# Minibinder design against a C_GCAxxG_C_C family protein

A lone histidine, set among lysines and nonpolar side chains, marked the mostly helical site on this C_GCAxxG_C_C family protein from Methanomicrobiales.

Target sequence: MKSDPVTSAADLFAQGYNCSQSVFTAFAEENGLDPAIALKIATSFGGGIGRTGNVCGAVSGAILAIGLIHGMDSLQESGKKEQCYALDQEFIQKFTAKFGSIECTKLLGYNLGIPAEREEAGKKGVIKHICPGLVKGAAEILEELLKKDKDYRKT

Starting 77-residue minibinder: DLFERLERREEITFRELRGLSPEERREFARRALARVLNAQAAGEEVDEEDFFEAMGIAMAADSQEIYIEARRLKEQQ

Computed backbone of the complex, before any changes:
């Protein structure tokens, strides 16, 4: 029996994958993307985009998943890009409302792009204590958003 | 027994918290926050990791109220 994507994301993170890999891959697999490819693509978004302390990897992973599912893959799909952006914006709004920011530095209180701060964050257990909840929250928001979209499409 | 481990400052994993009922997770989050509040009331400077732990437990418990409160207390210290 397949795990739901929230549990899958949590398990991937517990195994040692970054936040972006965890969230993206959990949703990519059931949407037809090879998990090995999903893990590779998402790698770069960890640490707030390549460890620069910018957008949280859990957010980036969710945005990648929205693109995989709803993205434009043909110029003949008029309006698809804007529909995808609307979902991205809803996700970001809900994540921000829940956690206060989408920025890794603000969420953790440390800029992982600065080596001294990354070292201190490691000593304080910031990632261990905070990031699992961010992964869980991102996956839950994404799952809820995707279910609501599916129900709308059925009409 | 997880409550005793929390009081002893033993590591509590996200997976272990998921094994609790929703009511137990909320109680766990309240106790984690209370530990921070009690230390501050006693005039002690709270170790930063205790704030992060309370925030993490609150997220596992789906308690946004406790998460926000723990975050605010950390920012004030």
């Amino acid at each position: 029996m397949k795990s739901d994507p929230v549990t899958s994301a949590a398990d991937l993170f517990a195994q040692g994958y970054n936040c972006s890999q965890s969230v993206f891959t959990a949703f990519a697999e059931e949407n037809g993307l090879d998990p090995a490819i999903a893990l590779k693509i998402a790698t770069s978004f960890g640490g707030g985009i390549g460890r620069t302390g910018n957008v949280c990897g859990a957010v980036s992973g969710a945005i990648l998943a929205i693109g995989l599912i709803h993205g434009m893959d043909s110029l003949q799909e008029s309006g698809k890009k804007e529909q995808c952006y609307a979902l991205d914006q809803e996700f970001i709004q809900k994540f921000t409302a829940k956690f206060g920011s989408i920025e890794c530095t603000k969420l953790l209180g440390y800029n992982l792009g600065i080596p001294a701060e990354r070292e201190e964050a490691g000593k304080k257990g910031v990632i261990k204590h905070i990031c699992p909840g961010l992964v869980k929250g991102a996956a839950e928001i994404l799952e809820e958003l995707l279910k609501k979209d599916k129900d709308y499409r059925k009409t | 027994d997880l409550f005793e481990r929390l009081e002893r400052r033993e590591e509590i994993t996200f997976r272990e918290l998921r094994g609790l009922s929703p009511e137990e997770r909320r109680e766990f989050a309240r106790r984690a926050l209370a530990r921070v509040l009690n230390a501050q009331a006693a005039g002690e400077e709270v170790d930063e990791e205790d704030f992060f732990e309370a925030m993490g437990i609150a997220m596992a418990a789906d308690s946004q109220e406790i998460y926000i409160e723990a975050r605010r207390l950390k920012e004030q210290q």

Binder helix 4 lay against that histidine, target H129, with helices 2 and 5 also reaching the target. Each mutant was compared with its parent sequence, the best design up to that point. All structures and outcomes came from computation rather than measurement.

## 1. M59L and Y67W

With the parent sequence as the baseline, M59L and Y67W sharply lowered predicted affinity. Binder M59 had rested against target F99, I130 and G133, and binder Y67 against F99 too. The mutant could not be placed reliably; branched leucine or bulkier tryptophan may have fitted this nonpolar patch poorly.

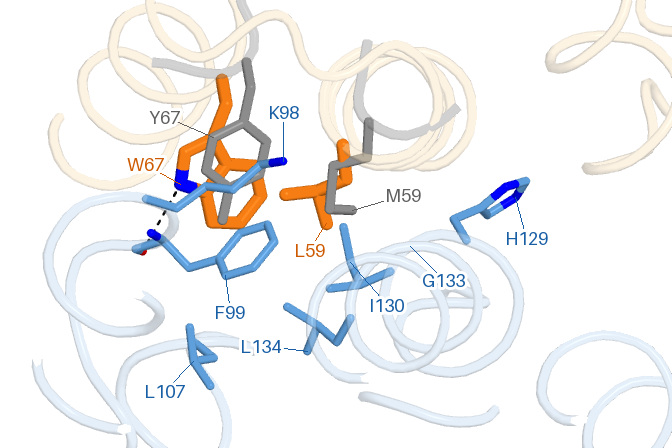
M59L and Y67W near target F99, I130 and G133, with old side chains gray, new ones orange and target residues blue. Throughout, dashed lines are the polar contacts of just the one model drawn; the text counts only contacts that most of the models share.

## 2. E11D and F14W

Carrying E11D and F14W, the modelled complex appeared more stable, and both were kept. The binder's shorter loop aspartate turned a glancing contact with target K128 into a salt bridge. On helix 2, tryptophan covered target P132, G133 and K136 as phenylalanine had, with a larger ring. Either could have helped.

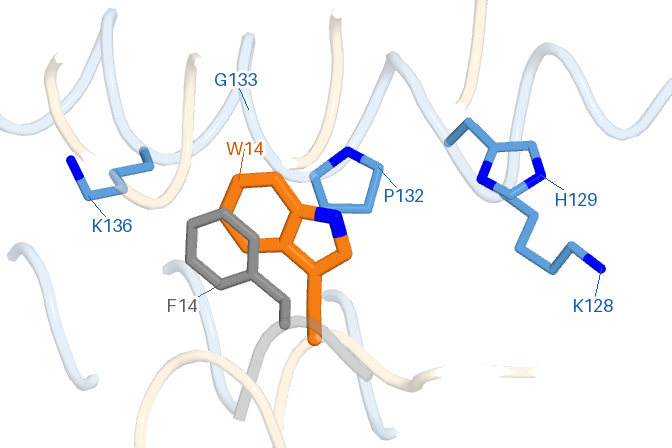
F14W beside target P132, G133 and K136.

## 3. W14F, R18E and F52Y

W14F, R18E and F52Y left a predicted binder about as good as the parent sequence, which stayed. Binder F14 retained tryptophan's contacts, and Y52 hydrogen-bonded to the target's L108 backbone. The salt bridge to target D11 passed from binder R18 to R15, perhaps cushioning the charge reversal.

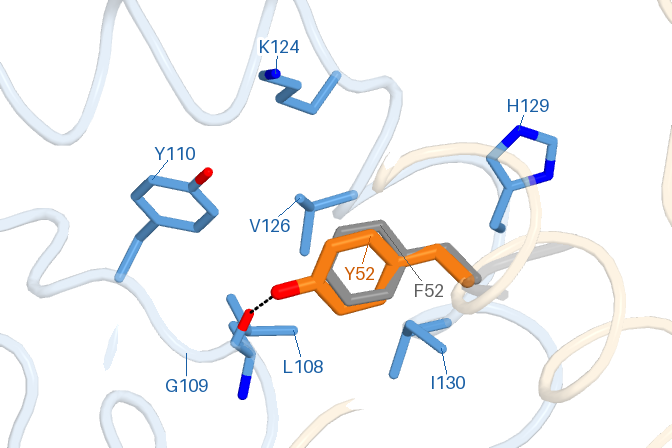
F52Y among target L108, Y110, V126 and H129.

## 4. R15E and E69L

The computed affinity conferred by R15E and E69L exceeded that of the parent sequence, so both were carried forward. Binder E15 only grazed target A14, and L69 made no lasting contact. A salt bridge appeared between binder D47 and target K124, but the replacements' own contacts did not explain the gain.

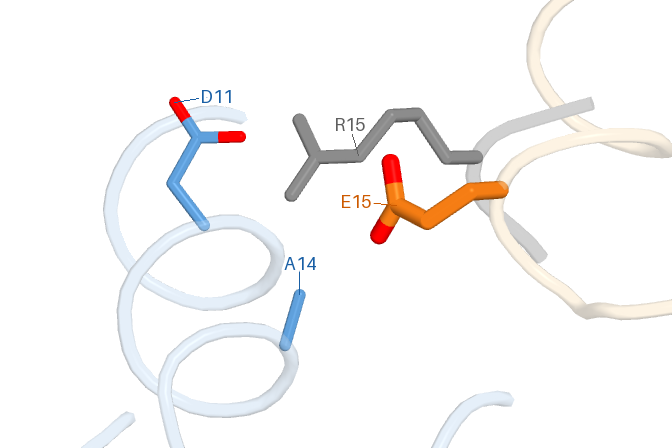
R15E near target D11 and A14.

## 5. F52T and E53T

Once F52T and E53T were in the sequence, expected affinity was far lower. On helix 4, F52 had nestled among target Y110, K124, V126, H129 and I130, while binder E53 leaned on the histidine. No dependable pose emerged; the small threonines probably could not fill that space.

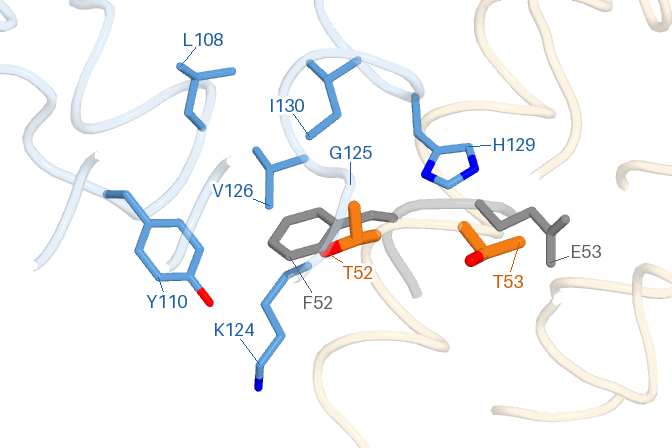
F52T and E53T facing target Y110, V126, H129 and I130.

## 6. D11K, E53F and Q64H

As I read the prediction, D11K, E53F and Q64H were a large loss for binding. The mutant's placement was uncertain. Lysine may have repelled target K128, the aspartate's former partner, but the side chains meeting target H129 (binder E53) and target A97 and K98 (binder Q64) changed too.

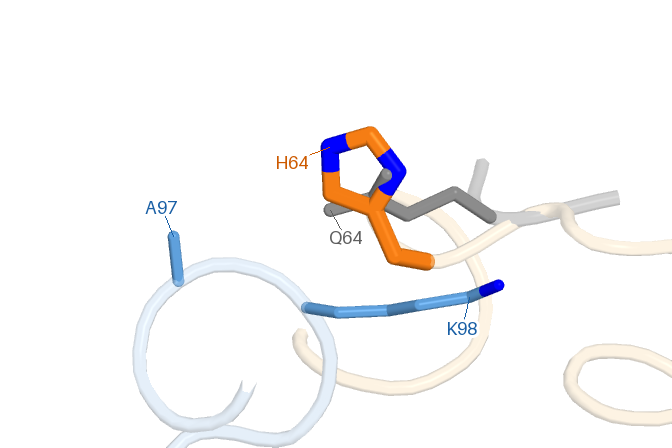
Q64H beside target A97 and K98.

## 7. E15I, E53Y and D62T

Relative to the parent sequence, E15I, E53Y and D62T greatly reduced predicted affinity, leaving no trustworthy pose. Binder E15 had hardly met the target. Likelier causes were removing the loop charge that paired with target K136, or crowding target H129 with tyrosine.

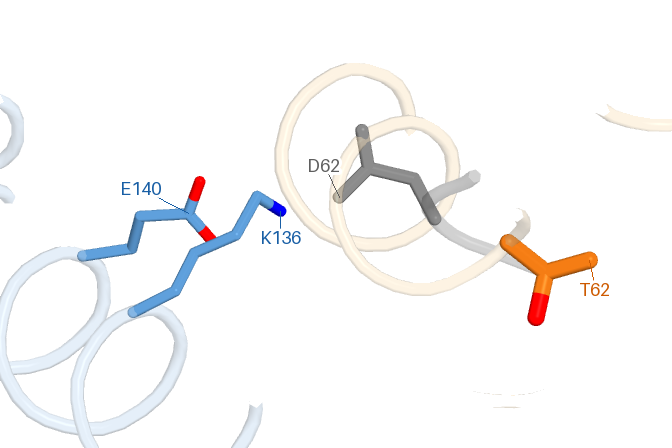
D62T, overlaid on the parent sequence's pose, near target K136 and E140.

## 8. E49M and Y67F

With E49M and Y67F, the computed complex looked much less stable. Binder E49 had formed a salt bridge with target K128 and a hydrogen bond to H129; methionine made neither, touching only target K124. Binder F67 still met target F99, so the missing carboxylate seemed the likelier cause.

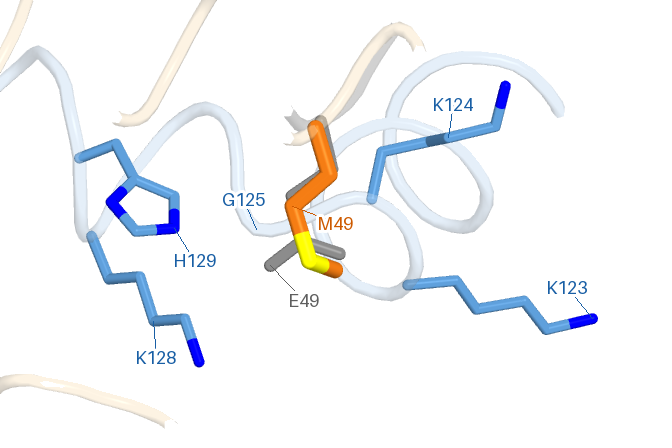
E49M near target K124, K128 and H129.

## 9. E15Y, E48D and M59T

E15Y, E48D and M59T made a far weaker predicted binder, with no reliable placement. On helix 4, E48 had hydrogen-bonded to target Y110, and M59 had reached target F99 and I130. Aspartate and threonine may have fallen short, though the tyrosine's effect could not be separated.

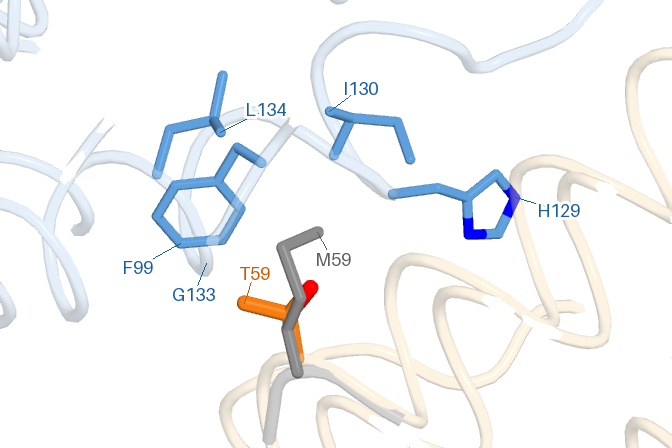
M59T, overlaid on the parent sequence's pose, near target F99, I130 and G133.

## 10. W14E and K74L

The modelled affinity with W14E and K74L trailed far behind that of the parent sequence. Binder W14 had covered target P132 and G133, whereas glutamate merely brushed the area. Binder R18 also lost its salt bridge. Position 74 made no stable contact either way, pointing to the missing ring.

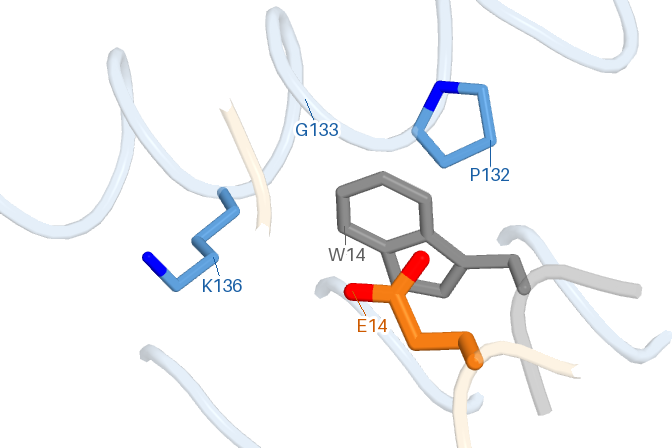
W14E beside target P132, G133 and K136.

## 11. M59Q and Q64M

After M59Q and Q64M went in, predicted affinity was much lower. Polar Q59 touched target G133 but gave up F99 and I130, suggesting that length alone was insufficient there. Binder M64 still lay against target K98 but lacked glutamine's hydrogen bond to the A97 backbone.

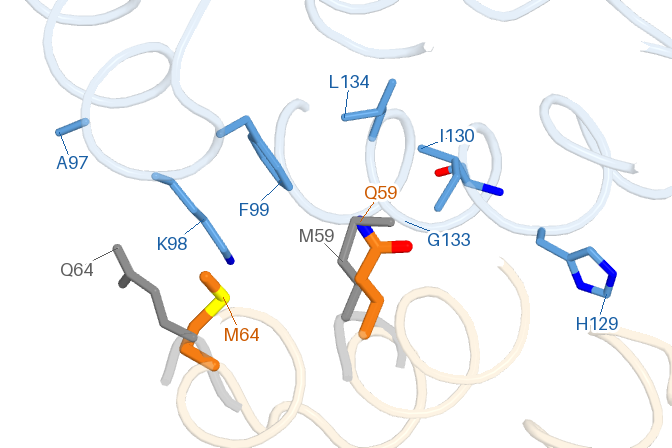
M59Q and Q64M near target A97, K98, F99 and I130.

## 12. L6F, F52Y and S63D

By my reading, L6F, F52Y and S63D were a predicted gain for binding, and all were kept. Binder Y52 preserved most of the ring's packing and added a hydrogen bond to the target's L108 backbone. Binder F6 and D63 made no persistent contact. The hydroxyl plausibly helped, although F52Y had only tied with different companions in mutant 3.

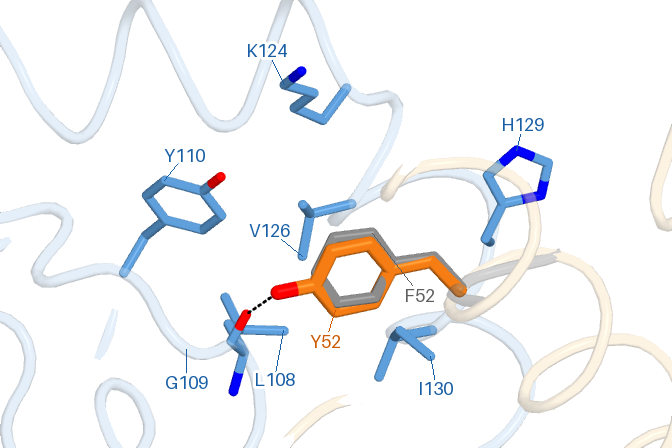
F52Y among target L108, Y110, H129 and I130.

## 13. M55I and I57A

Against the parent sequence, M55I and I57A raised computed affinity and were retained. On helix 4, I55 met target I130 as methionine had, while position 57 stayed out of steady contact. Binder R71 exchanged a backbone hydrogen bond to target F99 for one to L107. Stiffer isoleucine may have helped, but neither replacement was tested alone.

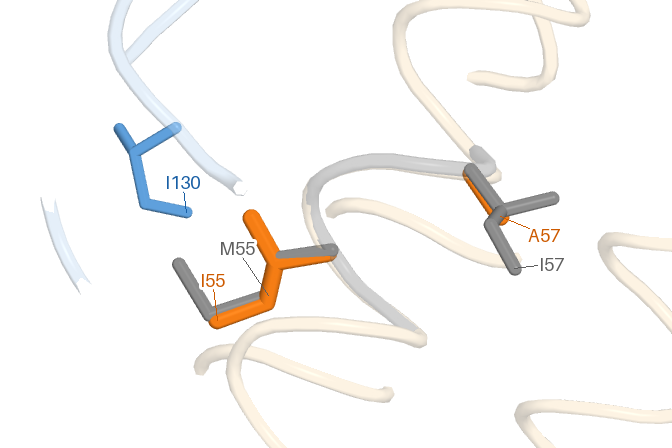
M55I and I57A with target I130.

## 14. W14F and R18M

Carrying W14F and R18M, the modelled complex appeared about as stable as before, and neither was adopted. Phenylalanine again preserved tryptophan's contacts. Binder M18 rested on target K136, forfeiting arginine's salt bridge to target D11; a new one between binder D62 and target K98 perhaps compensated.

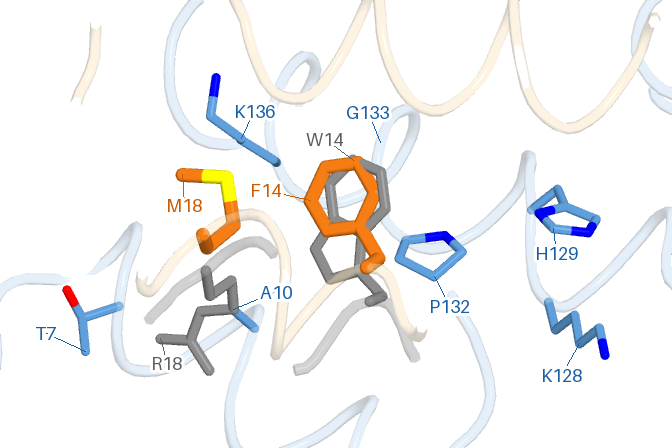
W14F and R18M near target A10, P132, G133 and K136.

## 15. E53R and Y67T

E53R and Y67T left a much weaker binder in the prediction, without a credible pose. Arginine put positive charge where binder E53 had met target H129, near several lysines. Threonine removed the helix 5 tyrosine that had touched target F99 and hydrogen-bonded to its backbone. Either could have hurt.

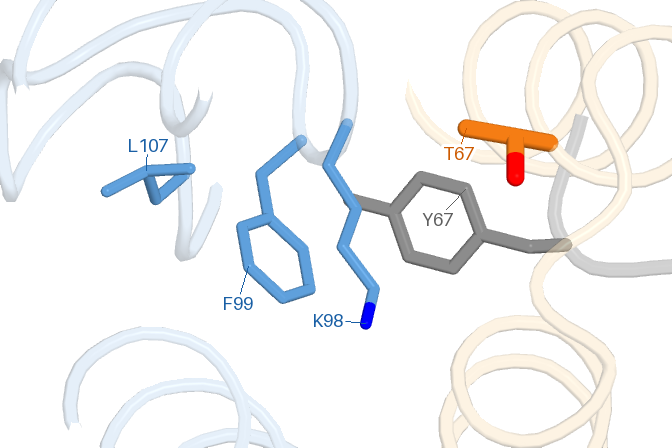
Y67T near target K98, F99 and L107.

## 16. D11R and W14E

The expected affinity conferred by D11R and W14E fell far short of the parent sequence's. Gone were the acid paired with target K128 and the ring over target P132 and G133. The pose was unresolved, but the result echoed mutants 6 and 10.

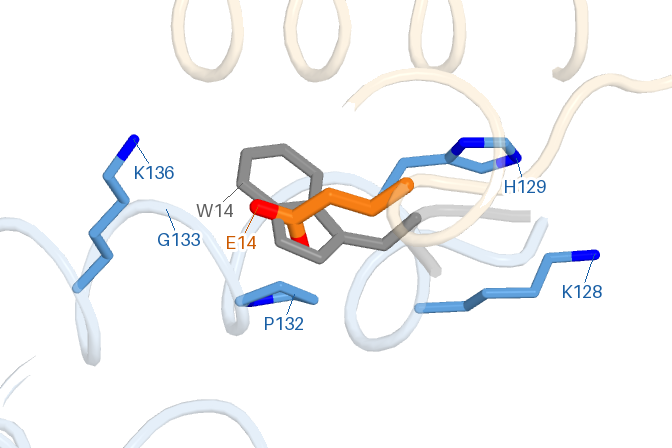
W14E near target K128, P132, G133 and K136.

## 17. E49Q and G56T

Once E49Q and G56T were present, computed affinity dropped steeply. Neutral Q49 hydrogen-bonded to the target's K124 backbone but lost glutamate's links to K128 and H129. Binder T56 bonded to the target's H129 backbone, while binder R18 lost target A10 and D11. Lost charge or added bulk may have shifted the binder.

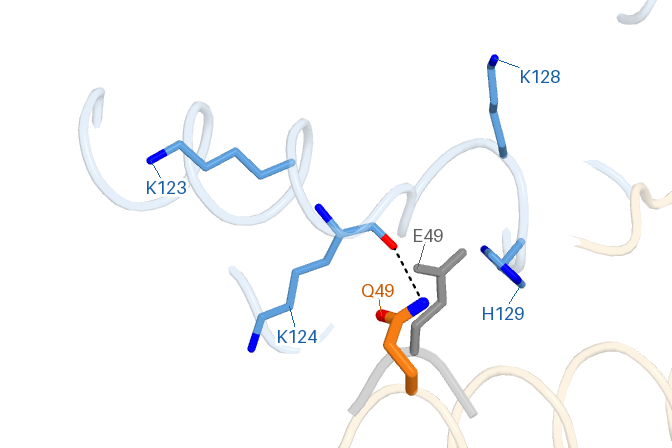
E49Q beside target K124, K128 and H129.

## 18. D62E and Y67L

I read D62E and Y67L as a heavy predicted loss for binding. No convincing pose was found. Glutamate retained the charge that had paired with target K136, but its extra length may have brought it closer to acidic target E140. Leucine lacked tyrosine's ring and hydroxyl for engaging target F99.

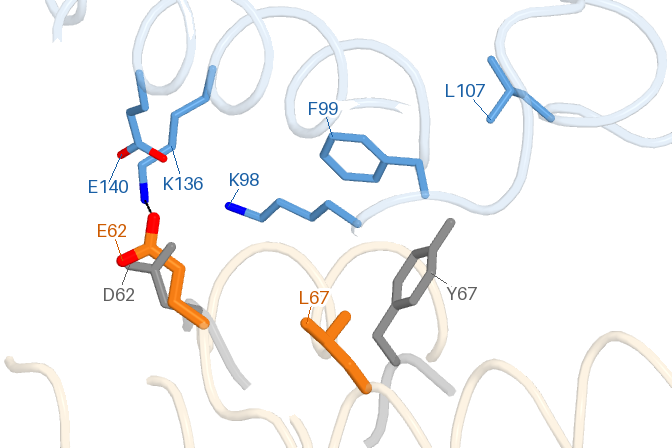
D62E and Y67L near target F99, K136 and E140.

## What the predictions favored

Mutant 13 was the best design, predicted to bind far better than the start. It carried L6F, E11D, F14W, R15E, F52Y, M55I, I57A, S63D and E69L.

Final sequence: DLFERFERREDITWEELRGLSPEERREFARRALARVLNAQAAGEEVDEEDFYEAIGAAMAADDQEIYILARRLKEQQ

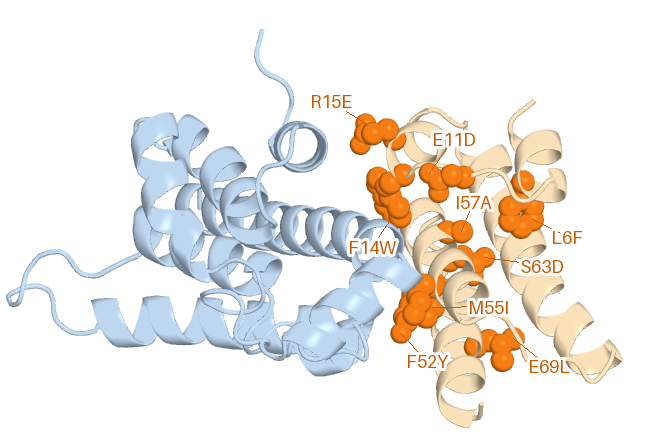
The final complex, with the target pale blue, the binder pale orange and side chains differing from the start as orange spheres.

Because replacements always came in groups, each preference was an inference. On binder helix 4, the predictions favored glutamate at 49 for target K128 and H129, an aromatic ring at 52 beside target Y110, and nonpolar I55 and M59 against target I130. Elsewhere they favored tryptophan or phenylalanine at 14 over target P132 and G133, tyrosine at 67 on target F99, and aspartates at 11 and 62 facing target lysines. Binder position 18 appeared tolerant.

The predictions disfavored mutants with positive charge at binder position 11, glutamate at 14, a neutral residue at 49 or threonine at 52. Every mutant replacing binder E53, M59, D62, Q64 or Y67 also fared far worse, making those residues the safer ones to keep.